# Fitting a minibinder to a bacterial PIN domain

A tryptophan offers its broad aromatic ring at one side of this binding site, a largely helical surface on a bacterial PIN domain-containing protein. Its partner here was a 70-residue minibinder. All structures and binding changes below were computed, and none was observed in an experiment.

Target sequence: MFLLDTHTLIWFLDNDSRLPPSTKEQIESAESVFVSIVSLWEIAIKINIGKLTLKTDFQAIEQNLVTQDISILPIDITAIKVYLDLPLHHRDPFDRIIIAQSIDLDLTIVSGDLQFDAYPVTRLWNI

Starting binder: SKEESKKIGKALAQIPVEVYDMYKDDGGFTKKEAVASAEAAAAEMKRQVSDEETMKEFMKEAKKKGFDIN

Here is the predicted structure of the unmutated complex.
């Protein structure tokens, strides 16, 4: 069961080659793929302030995820409890919430960010 | 419990502060953009909180930290 980080989600939606083909194939063949609601927040914020442009219209993202059988994870209180105890190895609060959800739900994070390896998570990134 | 709800509410109010600090230190963001990002995060945290006691503490702490939450 996979949980995409925000960059992986963006590259997957835009069919961007920065997502390695082997990792993309693993996402597409996986039985269960998740994204966190915080990735959608981060995307919306960055689009609103002009720091991100997507090929896909932001309003269409939820439908695109449904079509791809990708589920959106809400933030549960149990994940927030994990987040409270996370060490500050990674400064990005959106990524730390994603890490907390990975630990809470025992999900594999799909991310090219090596800083995630400082946490008790399984990370997938096949070049 | 009330004690647990207060702890969680305080922790949630820190997320907008961390968003502000991250973007303020990012060379591609102005201070105004960092504030806007933090306020958007605070508004979203508010929408996700379902527990009344946690919401009460979150709102109290967010206002103390200076975020405009609607």
């Amino acid at each position: 069961m996979f949980l995409l980080d925000t960059h992986t989600l963006i590259w997957f939606l835009d069919n961007d080659s920065r997502l390695p083909p082997s990792t993309k194939e693993q996402i597409e063949s996986a039985e269960s793929v998740f994204v966190s609601i915080v990735s959608l927040w981060e995307i919306a914020i960055k689009i609103n302030i002009g720091k991100l442009t997507l090929k896909t219209d932001f309003q269409a993202i939820e439908q695109n995820l449904v079509t791809q059988d990708i589920s959106i994870l809400p933030i549960d209180i149990t994940a927030i409890k994990v987040y409270l105890d996370l060490p500050l190895h990674h400064r990005d609060p959106f990524d730390r919430i994603i890490i907390a959800q990975s630990i809470d739900l025992d999900l594999t994070i799909v991310s090219g960010d090596l800083q995630f390896d400082a946490y008790p998570v399984t990370r997938l990134w096949n070049i | 419990s009330k004690e647990e709800s207060k702890k969680i509410g305080k922790a949630l109010a820190q997320i907008p502060v961390e968003v502000y600090d991250m973007y303020k230190d990012d060379g591609g963001f102005t201070k105004k953009e960092a504030v806007a990002s933090a306020e958007a995060a605070a508004a979203e945290m508010k929408r996700q909180v379902s527990d009344e006691e946690t919401m009460k503490e979150f709102m109290k702490e967010a206002k103390k930290k200076g975020f405009d939450i609607n």

The binder's second helix lay against the target's W41 and I45. Its first helix ran past the target's I77, I80, Y83 and L84 toward P93 and F94, and the connecting loop met the target's I49 and K51. Each variant was built on the running best, initially the starting binder.

## The connecting loop and its flanking helices

The first variant combined F29H and A40R. F29 had rested on the target's I49 and K51, and A40 on its I45. In this model, the pair appeared to leave the binder worse at binding. No reliable pose emerged, perhaps because polar side chains suited those isoleucines poorly.

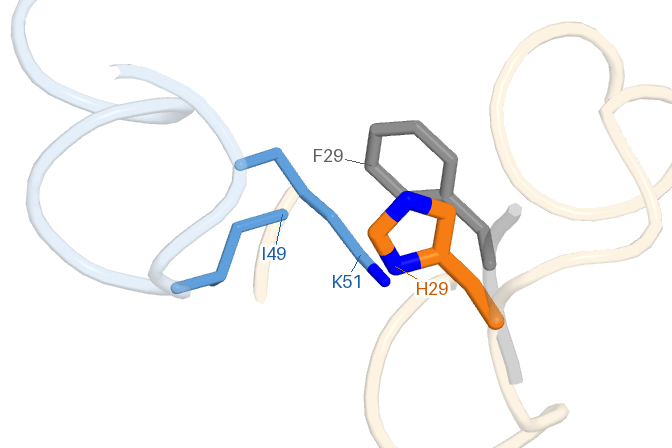
F29H laid onto the earlier pose, with the old side chain gray, the new one orange, and the target's I49 and K51 blue. Dashes in these pictures mark polar contacts in a single prediction; a bond that most other predictions lack is treated as absent in the text.

G27P changed a loop residue with no steady target contact, and S37A one that grazed the target's I45 and I49. Against the running best, this variant likely won on binding, and both substitutions were kept. Neither position gained contacts, but the target's R91 acquired a backbone hydrogen bond from binder D21 and packing from D25, along with the like charge of K24 nearby. Proline restricts a loop and alanine favors a helix, so the pair may have steadied the binder's shape.

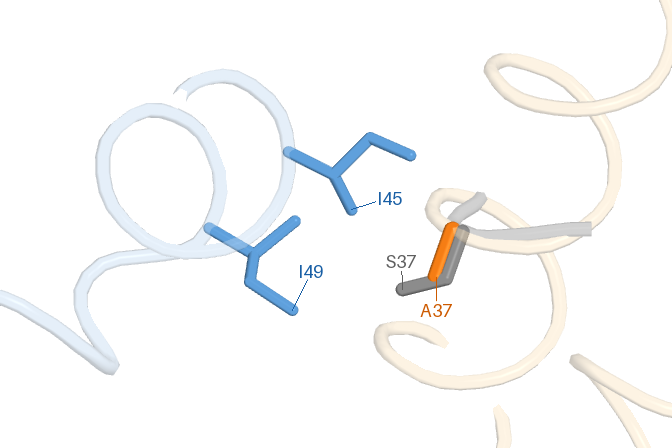
S37A beside the target's I45 and I49.

Next came D21W, D25W and A41E. Both aspartates had engaged the target's R91, D25 through a salt bridge, while A41 had brushed its I45. The variant was predicted to bind far more weakly than the running best. It could not be placed confidently; losing the salt bridge and putting a charge beside isoleucine were both plausible costs.

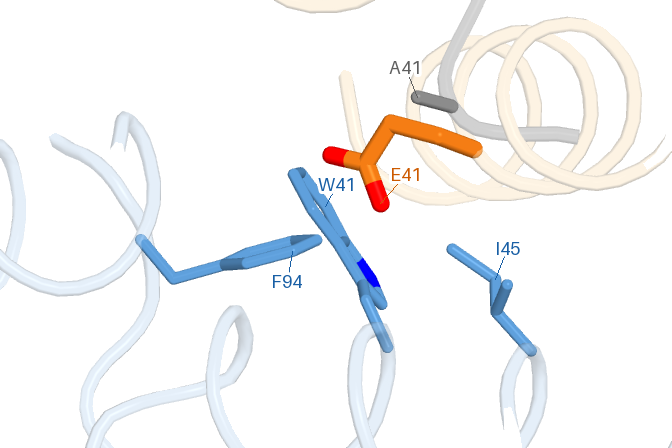
A41E with the target's W41, I45 and F94.

E18A and V19I altered the first helix. E18 had hydrogen-bonded to the target's Y83, touched P93 and formed a salt bridge with R96, while V19 had met the target's F94. Modelled binding appeared no better or worse, so neither was kept. A18 retained only P93, whereas I19 reached both P93 and F94, possibly offsetting the lost polar bonds.

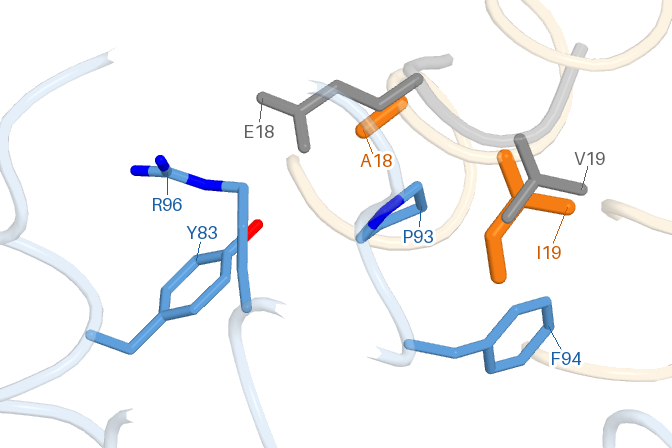
E18A and V19I with the target's Y83, P93, F94 and R96.

D25E lengthened the acid paired with the target's R91, and G28Y replaced a glycine whose backbone bonded to its K51. Against the running best, the pair likely tied on binding and was dropped. E25 kept the salt bridge without the packing, and Y28 added packing against K51, suggesting an even trade.

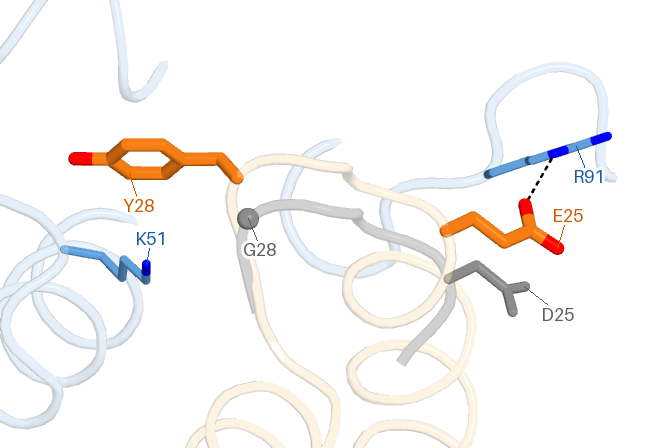
D25E and G28Y with the target's K51 and R91.

F29I replaced the ring lying on the target's I49 and K51, while A37Q enlarged a residue skimming its I45 and I49. The expected result was weaker binding than the running best. Q37 now leaned on I45, but I29 held only I49, and contacts with the target's R91 thinned. Those losses may have outweighed the new packing.

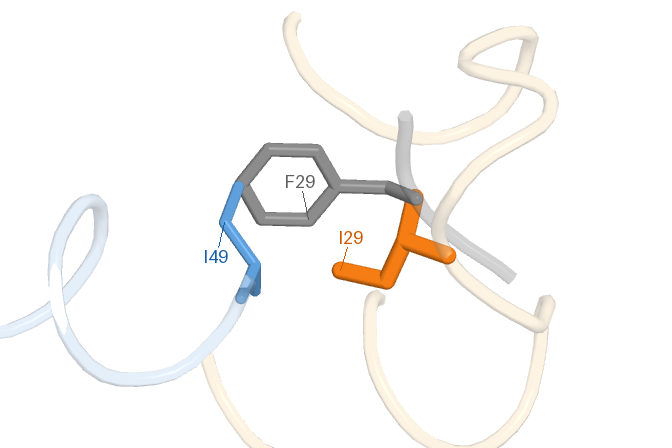
F29I near the target's I49, with the old binder laid onto the new pose.

## Along the first helix

L12Y, E18Q and F29H changed residues touching, respectively, the target's I80, its Y83, P93 and R96, and its I49 and K51. In this model, the trio appeared to leave binding far worse. Without a dependable pose, the contacts could not show which substitution mattered.

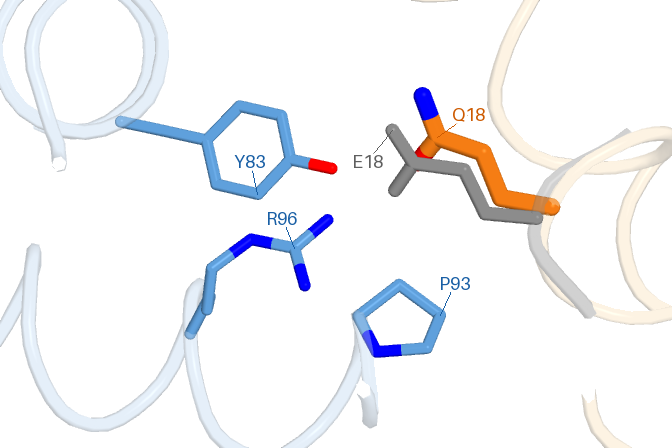
E18Q laid onto the earlier pose, with the target's Y83, P93 and R96.

M22E and Y23N replaced a methionine on the target's D92 and P93 and a tyrosine on its K46. Against the running best, they likely lost on binding by a wide margin. The pose was uncertain. Glutamate might have been repelled by D92, and asparagine offered much less packing surface than tyrosine.

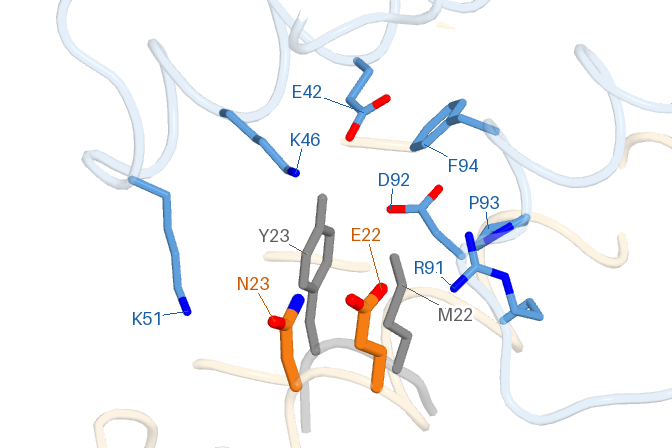
M22E and Y23N amid the target's E42, K46, K51, R91, D92, P93 and F94.

E4Q and E18Y removed the acids paired with the target's K81 and R96. This variant was predicted to bind more weakly than the running best, and no convincing complex formed. Giving up both salt bridges, or fitting a bulky ring at position 18, could have been responsible.

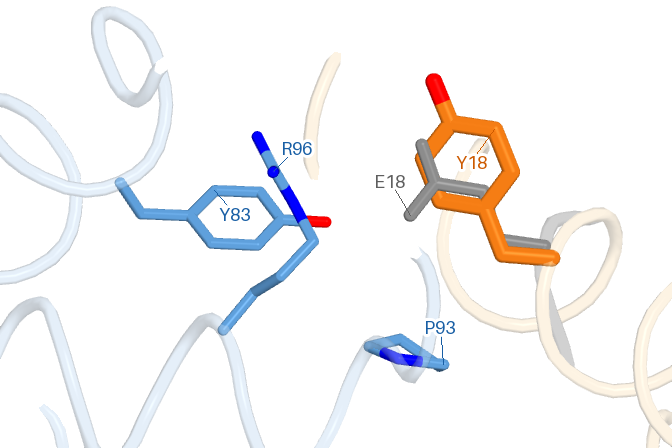
E18Y beside the target's Y83, P93 and R96.

E4A, Y23E and F29D changed the partners of the target's K81, K46, and I49 and K51, respectively. In the model, the binder appeared far worse at binding and had no trustworthy placement. Exchanging two aromatic rings for acids probably sacrificed packing that the nearby lysines could not repay through charge.

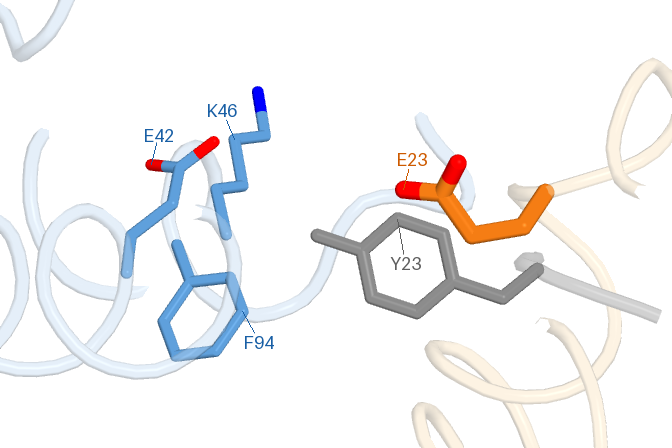
Y23E with the target's E42, K46 and F94.

E18D shortened the acid contacting the target's Y83, P93 and R96, and M22F replaced the methionine on its D92 and P93. The pair likely tied with the running best on binding and was not retained. D18 lost the salt bridge but kept its other contacts, while F22 added the target's R91. Broader packing may have balanced the shorter reach.

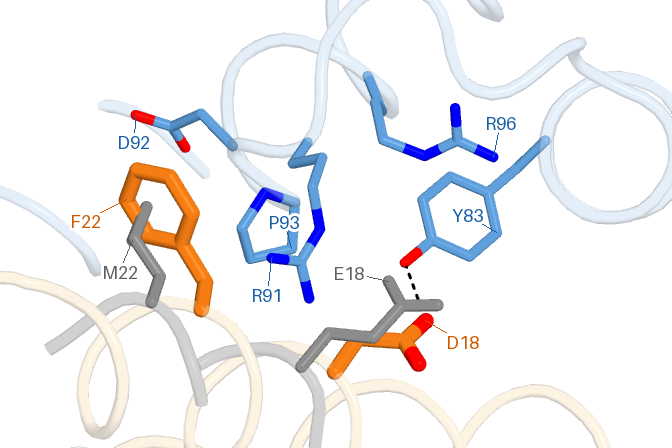
M22F and E18D with the target's Y83, R91, D92, P93 and R96.

## The second helix and its neighbors

F29L altered the contact with the target's I49 and K51, and E44Q a residue that touched and hydrogen-bonded to its W41. Predicted binding was on par with the running best, which stayed unchanged. Both positions kept their packing, although the W41 hydrogen bond vanished and K51 switched its salt bridge from binder E33 to D26. Leucine seemed a workable substitute for the ring.

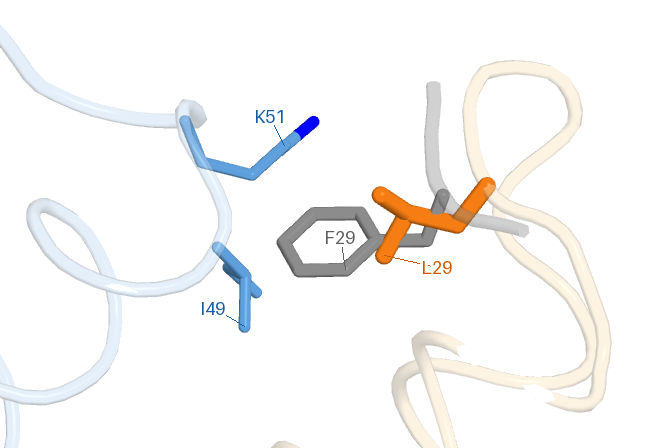
F29L against the target's I49 and K51.

D21K, Y23W and E33I replaced residues that had met the target's R91, K46 and K51, respectively. In this model, they appeared to leave binding far worse, with no secure pose. A positive charge near R91, an oversized ring and the loss of the K51 salt bridge were all possible causes.

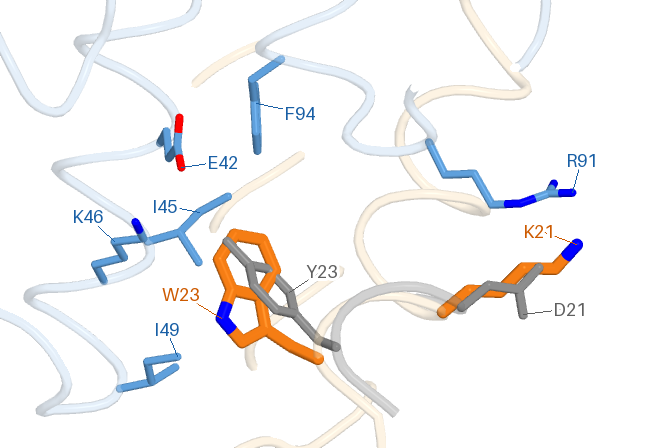
Y23W and D21K with the target's E42, I45, K46, I49, R91 and F94.

P27G, E44Q and V49L followed. Of the old residues, only E44 had steadily touched the target, at W41. Against the running best, the variant likely tied on binding and was set aside. Q44 again packed without the hydrogen bond, and the other two made no lasting contact. Neither that bond nor the proline seemed essential.

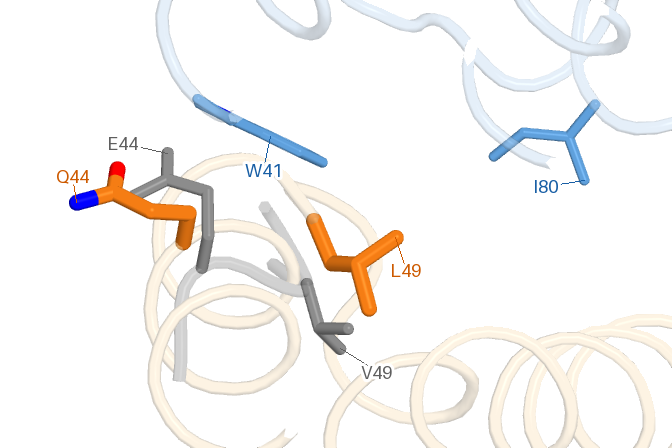
E44Q and V49L with the target's W41 and I80.

A36E and A41T enlarged alanines that only brushed the target's I49 and I45, respectively. The variant was predicted to bind far more strongly than the running best and replaced it. E36 still just grazed I49, but T41 now packed against the target's F94, while binder E44 lost its hydrogen bond. Threonine may have filled a small gap, though its effect was not separated from that of E36.

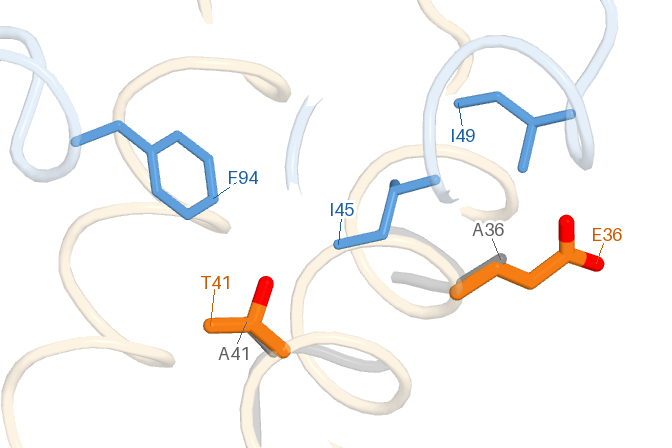
A41T and A36E with the target's I45, I49 and F94.

L12Y, M22F and E44K changed residues resting on the target's I80, its D92 and P93, and its W41. In this model, the trio appeared to improve binding, and it was carried forward. Those contacts survived, F22 added the target's R91, and K44 added its I45. Wider packing was a plausible reason. L12Y had also been in a variant predicted to bind far worse, a reminder that a group's outcome cannot be assigned to each member.

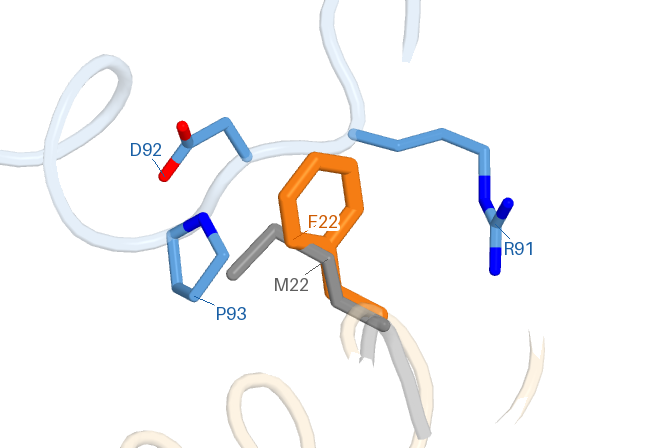
M22F against the target's R91, D92 and P93.

## The third helix and the periphery

A43S, E52K and D68K all changed residues without steady target contacts. Against the running best, they likely won on binding and were kept. The new residues made no steady contacts either, so the interface did not explain the gain.

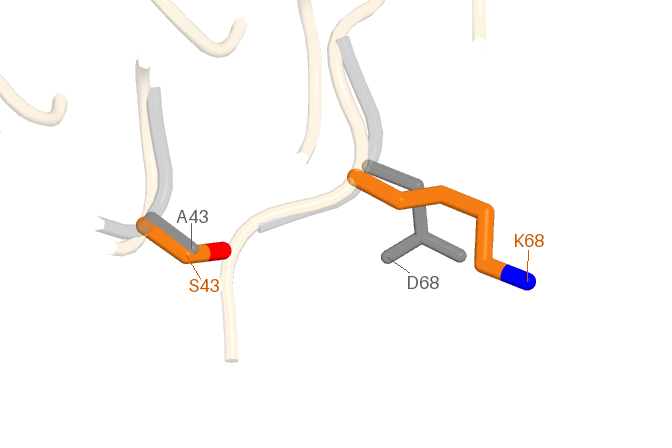
A43S and D68K, with no target residue close enough to draw.

P16V and T54I replaced residues in the first and third helices, neither in regular contact with the target. The variant was expected to bind more strongly than the running best and was adopted. I54 reached the target's I77 and V16 still made no steady contact, while binder M45 and Q48 lost contacts with the target's I75. New hydrophobic packing, removal of a helix-disrupting proline, or both may have helped.

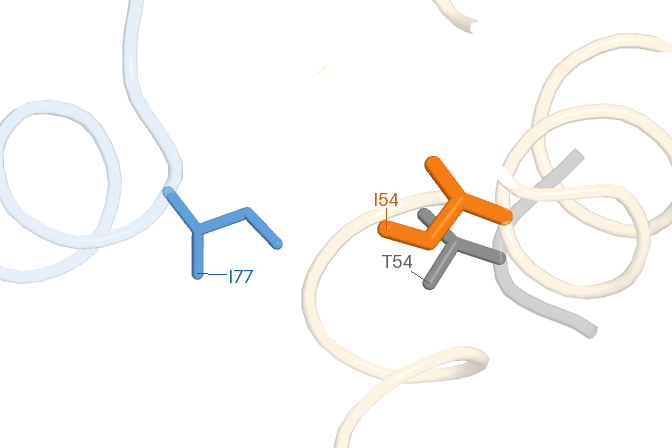
T54I beside the target's I77.

## The whole interface

That variant was the overall best, with predicted binding far stronger than at the start and a confidently modelled interface. It carried L12Y, P16V, M22F, G27P, A36E, S37A, A41T, A43S, E44K, E52K, T54I and D68K.

Final binder: SKEESKKIGKAYAQIVVEVYDFYKDDPGFTKKEAVEAAEATASKMKRQVSDKEIMKEFMKEAKKKGFKIN

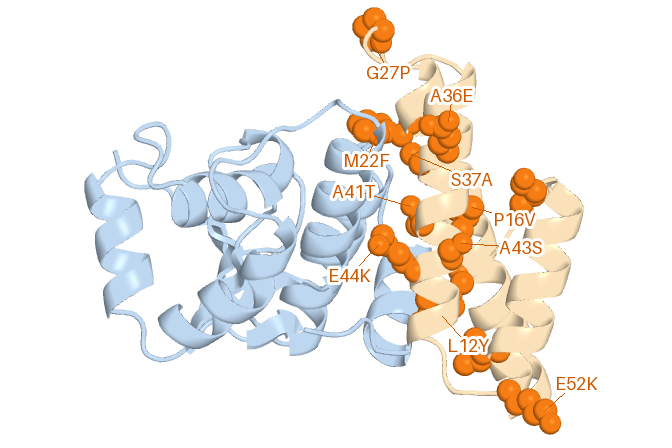
The final complex, with the target pale blue, the binder pale orange, and side chains that differ from the start as orange spheres.

The predictions favored broad nonpolar packing. Binder I8, A11, Y12, I15 and I54 covered the target's surface around I77, I80, Y83 and L84. Binder V19, an aromatic F22 and a small, uncharged T41 surrounded the target's P93 and F94. The long side chains of binder K44, M45 and Q48 lay on the target's W41, where a hydrogen bond seemed dispensable. Tyrosine suited binder position 23, and phenylalanine or leucine suited position 29.

Around that packing, the favored design kept acids at 4, 18, 25 and 33, facing the target's K81, R96, R91 and K51, although some variants lost one of these bridges and still tied. With the caution that substitutions were always tested in groups, the predictions argued against charges at binder positions 40 and 41, an acid at 22, replacing Y23, polar residues at 29, and removing several of the interface acids together.